# Mutating a nanobody against a dATP/dGTP diphosphohydrolase N-terminal domain-containing protein

The starting design is a nanobody that sits with all three CDR loops against its target, a dATP/dGTP diphosphohydrolase N-terminal domain-containing protein. All structures and outcomes here come from computation, and no affinity has been measured.

Target sequence: MSTKTKMKPLPKWFNGDVYPKGGTVENIFTGEPAELNANELSMYDLIMGLTMILERTGYRSEKLMKDHRRGLDWFRRANALAYMILLD

Starting design: QVQLVESGGGSVQAGGSLRLSCAASGTTYRVFLYGWFRQAPGKEREGVAALFTVDGSTYYADSVKGRFTVSLDNAKNTVYLQMNSLKPEDTALYYCAASNRFLVFGIDEDRFSYWGQGTQVTVSA

Backbone model:
Amino acid sequence: MSTKTKMKPLPKWFNGDVYPKGGTVENIFTGEPAELNANELSMYDLIMGLTMILERTGYRSEKLMKDHRRGLDWFRRANALAYMILLD
Amino acid sequence: QVQLVESGGGSVQAGGSLRLSCAASGTTYRVFLYGWFRQAPGKEREGVAALFTVDGSTYYADSVKGRFTVSLDNAKNTVYLQMNSLKPEDTALYYCAASNRFLVFGIDEDRFSYWGQGTQVTVSA
């Protein structure tokens, strides 16, 4: 099984804030930590922000729902372990 | 894009109060963090207060804790900074700032992408 040696580039559709470096984040329910590289942190931030926007708007924006799904798909492929910790 | 326009600055004697307003327009639904910064002559711009829009959590610089209060009126997309017990050292150009960041890691200038032009606050002895 290949190991990740490079940071997966953010997709062209990405419209969140780009972090200059990674960090540790925790699952909000379990407290379990995951270490993210800069692009993973940037996408995680967008995913969490989109979740909040969708909850506030009753999940009515088709575009934001699509971006949310695409973000989740990107993140799962970028870091499956962190995905299981933070987003599953 | 988010546009920010500050107002409410002015001159006041030490011990007085002022309320700054920051009207936000544009894609404000994507703003998760509002902040107030200030820059005194000859000094670096410093963070004063911030508000996380999701739950209303606030952060204050130690120098203003207990004297300043940040708040948000979601209906008007307007952020306020209530400044009480003002001191001459509070004299500065005050800026409103906004960020699309959902994850809050403190109040550093680099976290904010949108800035107003500033409003002057002058506190005389």

Residues are numbered sequentially along each chain, not by an antibody scheme. In CDR1, Tyr29 rests on target Leu64, Arg30 hydrogen-bonds to target Asn15, and Phe32 lies against target Gly49 and Ile53. Val54 of CDR2 touches target Met52. In CDR3, Arg101 meets a target loop at Asp17 and Tyr19, while Phe102 and Leu103 lie along the target's helical surface from Tyr44 to Met52.

## Step 1: R30H/L103W

Binder Arg30 hydrogen-bonds to target Asn15, including its backbone. Binder Leu103 packs against target Tyr44 and Asp45, and its backbone hydrogen-bonds to Asp45. The pair of mutations is predicted to weaken binding greatly and is dropped. No reliable pose emerges. Tryptophan may be too bulky here, but its effect cannot be separated from the histidine's.

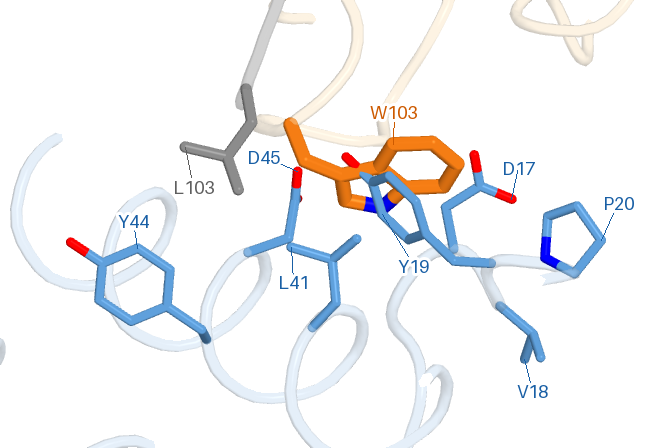
L103W laid onto the starting pose near target Tyr19, Leu41, Tyr44 and Asp45, with the old side chain gray, the new one orange and target residues blue. Dashes in these pictures mark polar contacts in a single prediction; the text counts only contacts that most of the models share.

## Step 2: V54I/N100K

Binder Val54 touches target Met52, and binder Asn100 only grazes target Asp45. The change is predicted to improve binding, and this variant becomes the working design. Ile54 stays on Met52, while Lys100 lies against target Asp17 and hydrogen-bonds to it through the binder backbone. Binder Arg101 loses its salt bridge to Asp17. A positive side chain plausibly suits this acidic spot, though either mutation could supply the gain.

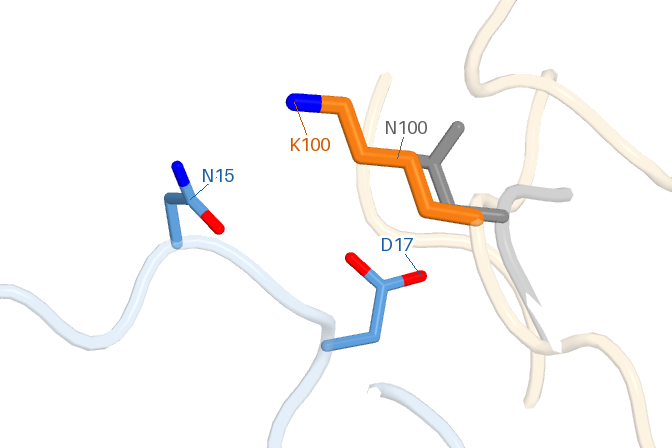
N100K with target Asn15 and Asp17.

## Step 3: F102W

Binder Phe102 covers target Met48, Gly49 and Met52, with a backbone hydrogen bond to target Asp45. Tryptophan is predicted to impair binding, so phenylalanine stays. Trp102 keeps the other contacts but loses Met52, suggesting that the larger ring fits this helical surface less well.

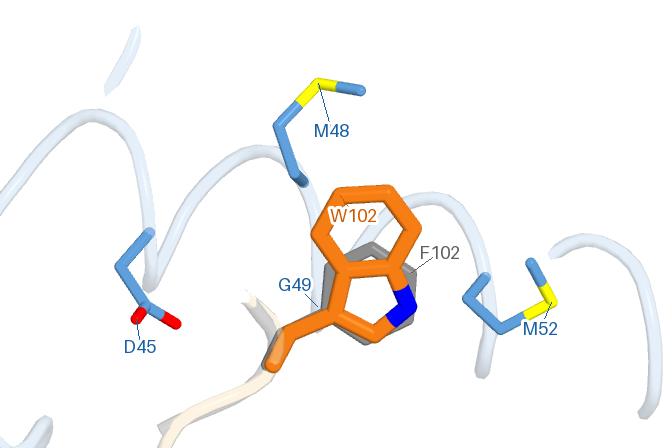
F102W with target Asp45, Met48, Gly49 and Met52.

## Step 4: F102H/S113Y

Binder Phe102 sits on the same methionine patch, and binder Ser113 now hydrogen-bonds to target Asp17. The two mutations are predicted to be severely damaging and are not kept. The model cannot place this variant with confidence. A polar ring on the methionines or crowding near Asp17 could be responsible.

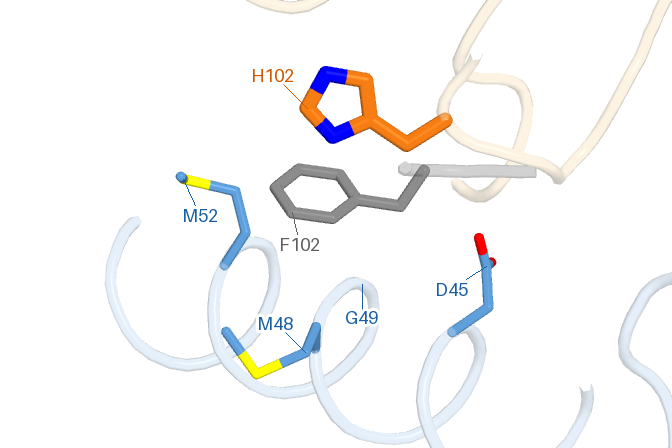
F102H laid onto the working design's pose, with target Asp45, Met48, Gly49 and Met52.

## Step 5: R101G

Binder Arg101 packs against target Asp17 and Tyr19 and hydrogen-bonds to the backbone of target Val18. Removing its side chain is predicted to weaken binding, and arginine is retained. Gly101 makes a backbone hydrogen bond to Asp17, and binder Arg111 comes in to pack on and hydrogen-bond to Tyr19. These contacts apparently do not make up for the lost side chain.

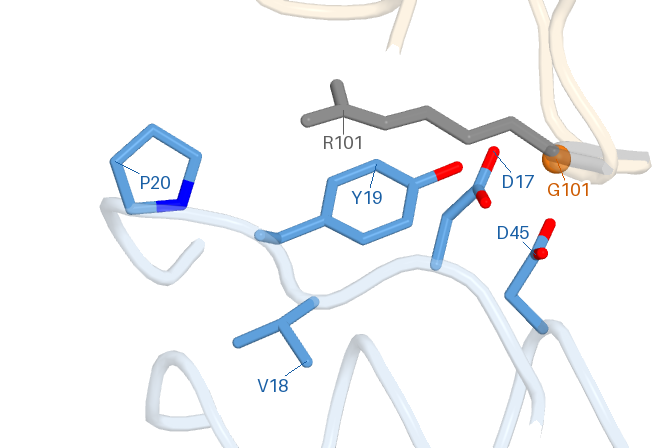
R101G with target Asp17, Val18, Tyr19 and Pro20.

## Step 6: S99V

Binder Ser99 hydrogen-bonds to target Asp17. Valine is predicted to impair binding sharply, leaving the working design unchanged. No dependable pose is found. Valine lacks the hydroxyl and adds a branched nonpolar group, so this position probably needs something small and polar.

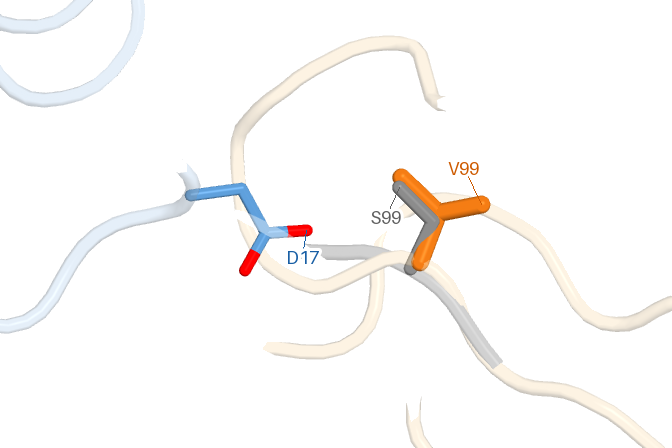
S99V laid onto the working design's pose, beside target Asp17.

## Step 7: S99K/L103I

Binder Ser99 bonds to target Asp17, while binder Leu103 rests on target Tyr44 and Asp45. This combination is predicted to be highly damaging and is discarded. Its pose is too uncertain to read. Lysine could complement the aspartate's charge but may be too long for the serine's place, and the isoleucine may also contribute.

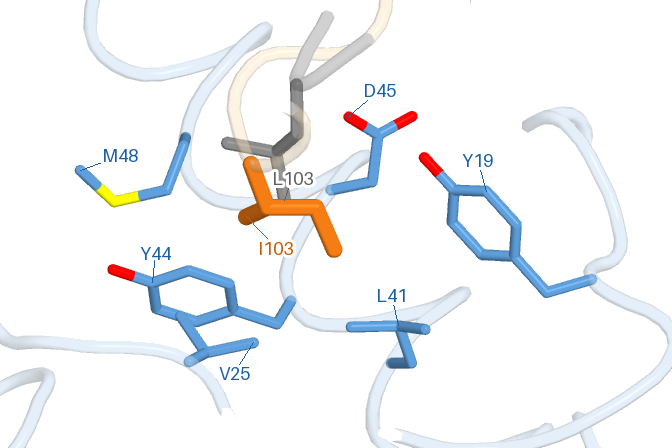
L103I with target Leu41, Tyr44, Asp45 and Met48.

## Step 8: Y29W/L103H

Binder Tyr29 leans on target Leu64, and binder Leu103 on target Tyr44 and Asp45. Together, the mutations are predicted to weaken binding substantially, so neither goes forward. Without a trustworthy pose, contacts cannot show whether the larger ring at 29 or the more polar one at 103 matters more.

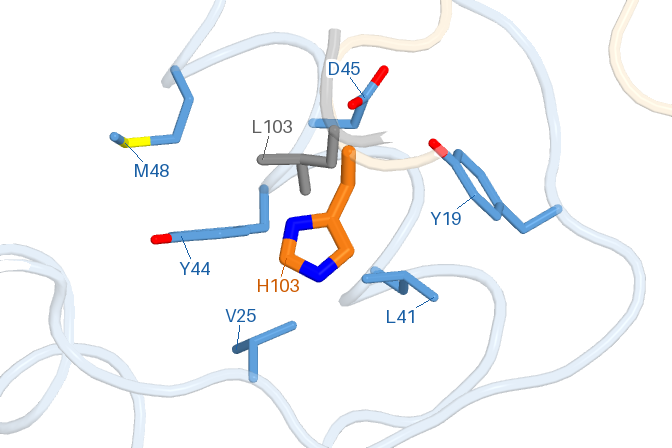
L103H with target Leu41, Tyr44, Asp45 and Met48.

## Step 9: Y29K/F102R

Binder Tyr29 and Phe102 lie on nonpolar target surfaces, Leu64 and the Met48 to Met52 patch respectively. Swapping both for basic residues is predicted to impair binding severely, and both rings stay. The complex has no convincing pose. Burying charge against these surfaces is probably costly, though neither mutation is isolated.

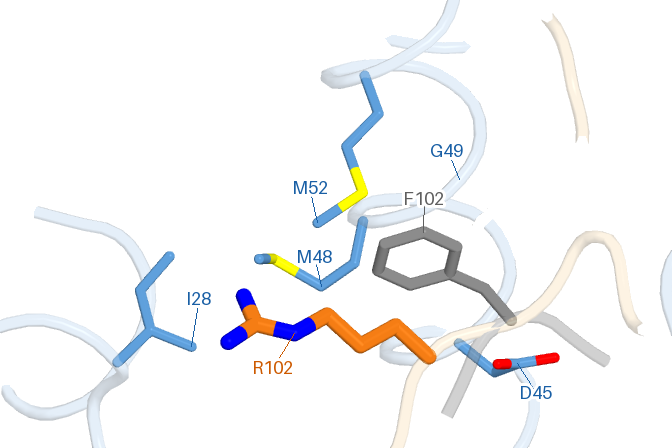
F102R with target Asp45, Met48, Gly49 and Met52.

## Step 10: R30K

Binder Arg30 hydrogen-bonds to target Asn15. Lysine is predicted to be damaging and is not adopted. Lys30 loses that bond and sits close to target Lys63, where the like charges probably repel.

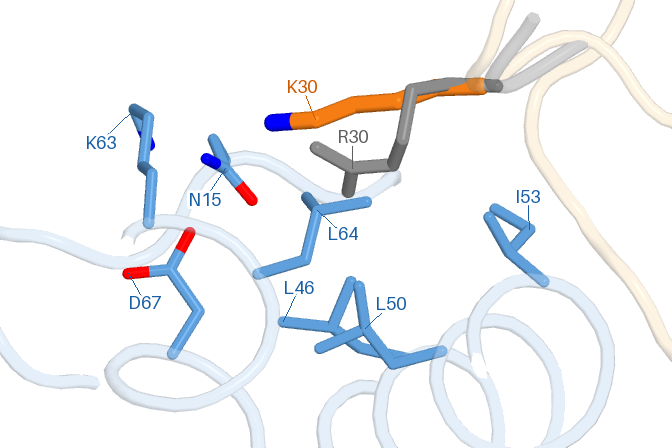
R30K with target Asn15, Leu46, Leu50, Ile53 and Lys63.

## Step 11: R30L

The mutation again replaces binder Arg30, the hydrogen-bond partner of target Asn15. Leucine is predicted to strengthen binding greatly and enters the working design. Leu30 packs against Asn15, and binder Ile54 gains a backbone hydrogen bond to target Arg56. With target Leu46, Leu50, Ile53 and Lys63 nearby, the site seems to reward a neutral, hydrophobic side chain more than a charged hydrogen-bond donor.

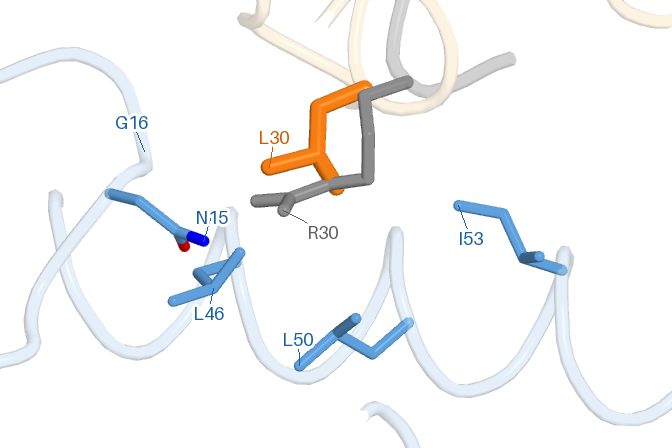
R30L with target Asn15, Gly16, Leu46, Leu50 and Ile53.

## Step 12: R111I

Binder Arg111, in CDR3, has no lasting contact with the target. Isoleucine is predicted to be advantageous and is carried forward. Ile111 also stays clear of the target, so contacts do not explain the gain.

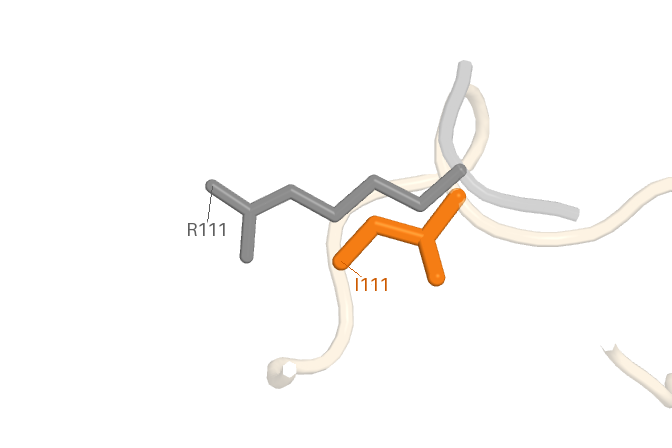
R111I, with no target residue close enough to be drawn.

## Step 13: Y29L/F102N

Binder Tyr29 now hydrogen-bonds to target Asn15 as well as touching Leu64, and binder Phe102 covers target Met48, Gly49 and Met52. The pair is predicted to weaken binding markedly and is set aside. Leu29 packs on target Ile53 and Leu64 but loses the hydrogen bond. Asn102 keeps its backbone bond to target Asp45 but packs only on Met52. The lost hydrophobic cover is a likely cost, although both mutations may contribute.

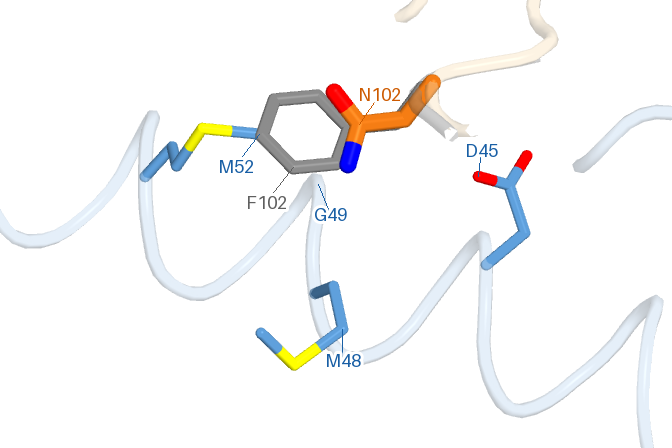
F102N with target Asp45, Met48, Gly49 and Met52.

## Step 14: S113A

Binder Ser113 hydrogen-bonds to target Asp17. Alanine is predicted to be tolerated, with essentially no change, and the working design keeps serine. Ala113 only brushes Asp17, and binder Arg101 stops packing against that residue. The serine's bond seems dispensable, perhaps because Asp17 has other partners.

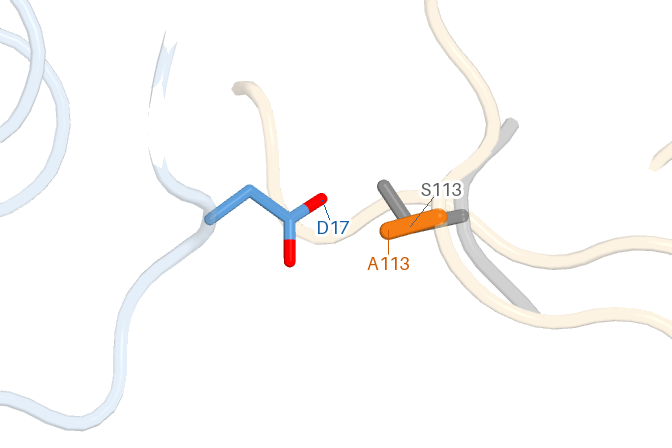
S113A beside target Asp17.

## Step 15: L103I

Binder Leu103 packs on target Tyr44 and Asp45, with a backbone hydrogen bond to Asp45. On its own, isoleucine is predicted to impair binding, so leucine remains. Ile103 keeps these contacts and adds target Met48, while binder Arg101 gains a backbone bond to target Asp17. The contacts do not account for the loss. Branching closer to the backbone may strain the loop.

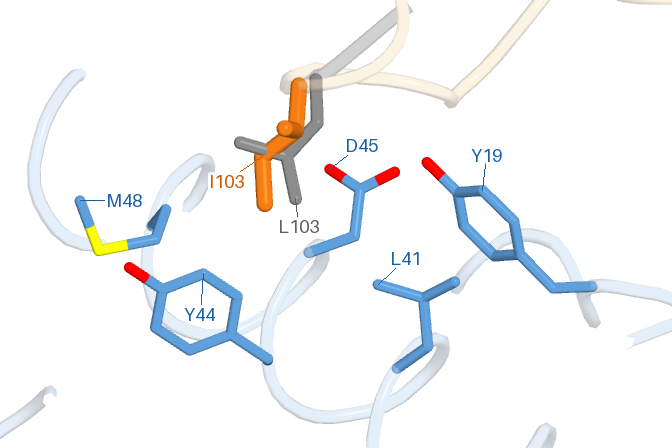
L103I with target Tyr19, Leu41, Tyr44, Asp45 and Met48.

## Step 16: R101E

Binder Arg101 lies against target Asp17 and Tyr19. Reversing its charge is predicted to be strongly damaging, and the mutation is dropped. Glu101 still touches Tyr19 but brings a negative charge close to Asp17, and binder Leu30 loses a contact with target Leu46. Repulsion probably explains why the predicted loss is larger than with glycine.

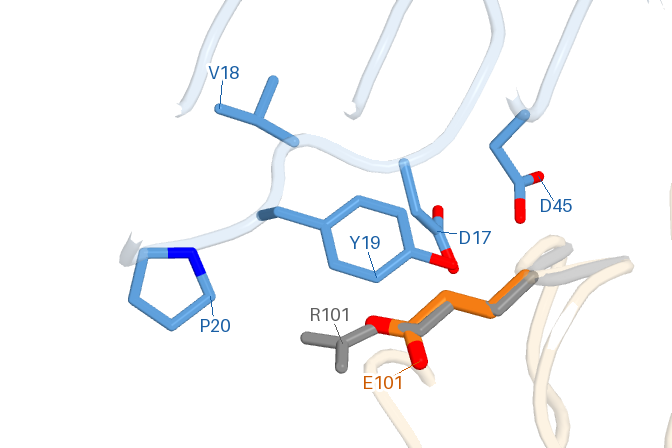
R101E with target Asp17, Val18, Tyr19 and Asp45.

## Step 17: K100D

Binder Lys100 packs along target Gly16 and Asp17, hydrogen-bonds to the backbone of target Asn15, and bonds to Asp17 through its own backbone. Aspartate is predicted to weaken binding drastically, so lysine stays. No reliable pose remains. A short acidic side chain would presumably lose the reach to Asn15 and repel Asp17.

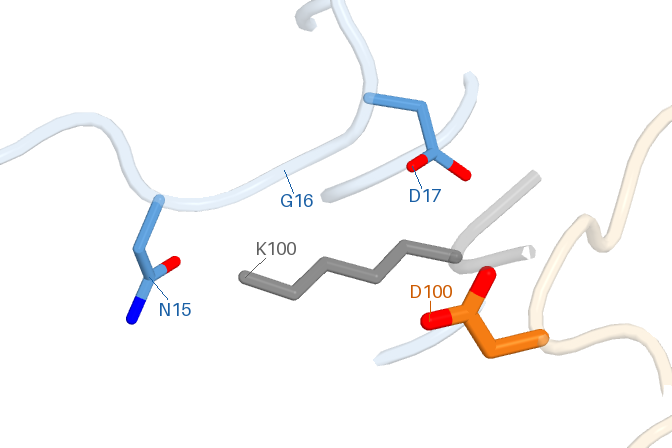
K100D with target Asn15, Gly16 and Asp17.

## Step 18: F102L

Binder Phe102 spans target Met48, Gly49 and Met52. Leucine is predicted to impair binding greatly and is not kept. Leu102 retains both methionines and the backbone bond to target Asp45, but loses Gly49. Hydrophobicity alone seems insufficient: a flat ring can probably lie on the helix where glycine leaves it exposed, and phenylalanine, unlike tryptophan, also keeps Met52.

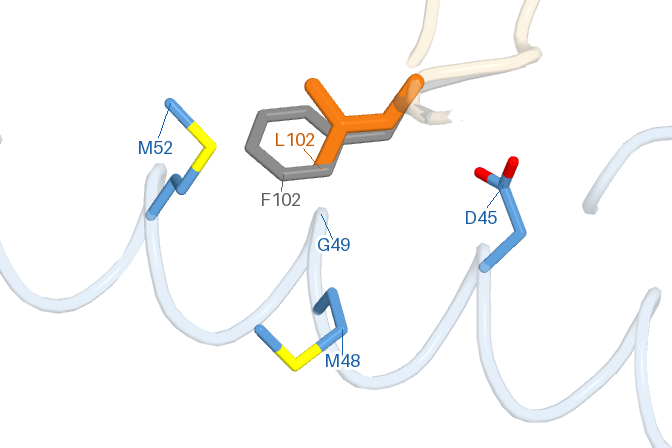
F102L with target Asp45, Met48, Gly49 and Met52.

## Step 19: E109Q/F112Y

Neither binder Glu109 nor Phe112, both in CDR3, makes steady contact with the target. The pair is predicted to improve binding and joins the working design. Gln109 and Tyr112 make no steady contact either, and binder Arg101 no longer packs on target Asp17. The contacts leave the gain unexplained, and neither mutation can be credited alone.

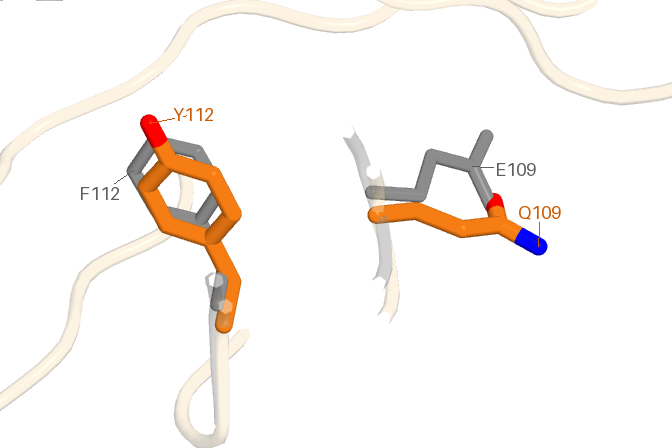
E109Q/F112Y, with no target residue close enough to be drawn.

## The final design

The best design carries R30L/V54I/N100K/E109Q/R111I/F112Y. It is predicted to bind far more strongly than the start, with a confidently modelled interface.

Final design: QVQLVESGGGSVQAGGSLRLSCAASGTTYLVFLYGWFRQAPGKEREGVAALFTIDGSTYYADSVKGRFTVSLDNAKNTVYLQMNSLKPEDTALYYCAASKRFLVFGIDQDIYSYWGQGTQVTVSA

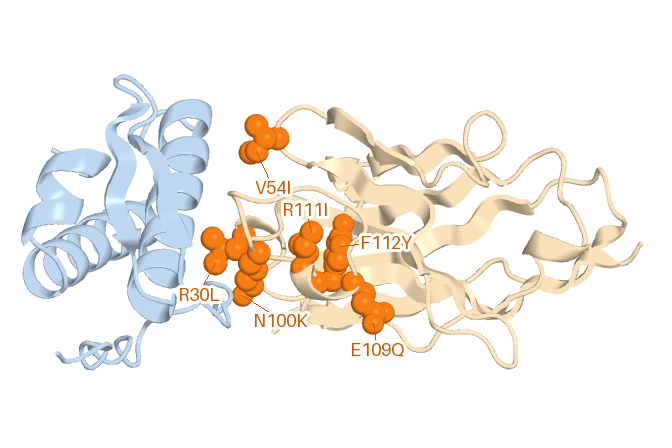
The final complex, with the target pale blue, the binder pale orange and the side chains that differ from the start as orange spheres.

## What the target wants from a binder

On the target's helical surface, the predictions favor phenylalanine at binder position 102, spanning target Met48, Gly49 and Met52, and leucine at 103, against target Tyr44, Asp45 and Met48. Both backbones hydrogen-bond to Asp45. Even the conservative swaps F102W, F102L and L103I are predicted to weaken binding.

Around target Asp17, the predictions favor long, basic side chains at binder positions 100 and 101 and disfavor acidic ones. They also favor keeping Ser99, whereas Ser113 can give way to alanine. Binder Tyr114 hydrogen-bonds to Asp17 in the final model but is untested.

At binder position 30, near target Asn15 and Lys63, the predictions favor leucine over a positive charge. Binder Tyr29 on target Leu64, Phe32 on Gly49 and Ile53, and Ile54 on Met52 and Arg56 add further packing, though none is tested alone. Away from the interface, the predictions favor binder Ile111 and the Gln109/Tyr112 pair, for reasons the contacts do not reveal.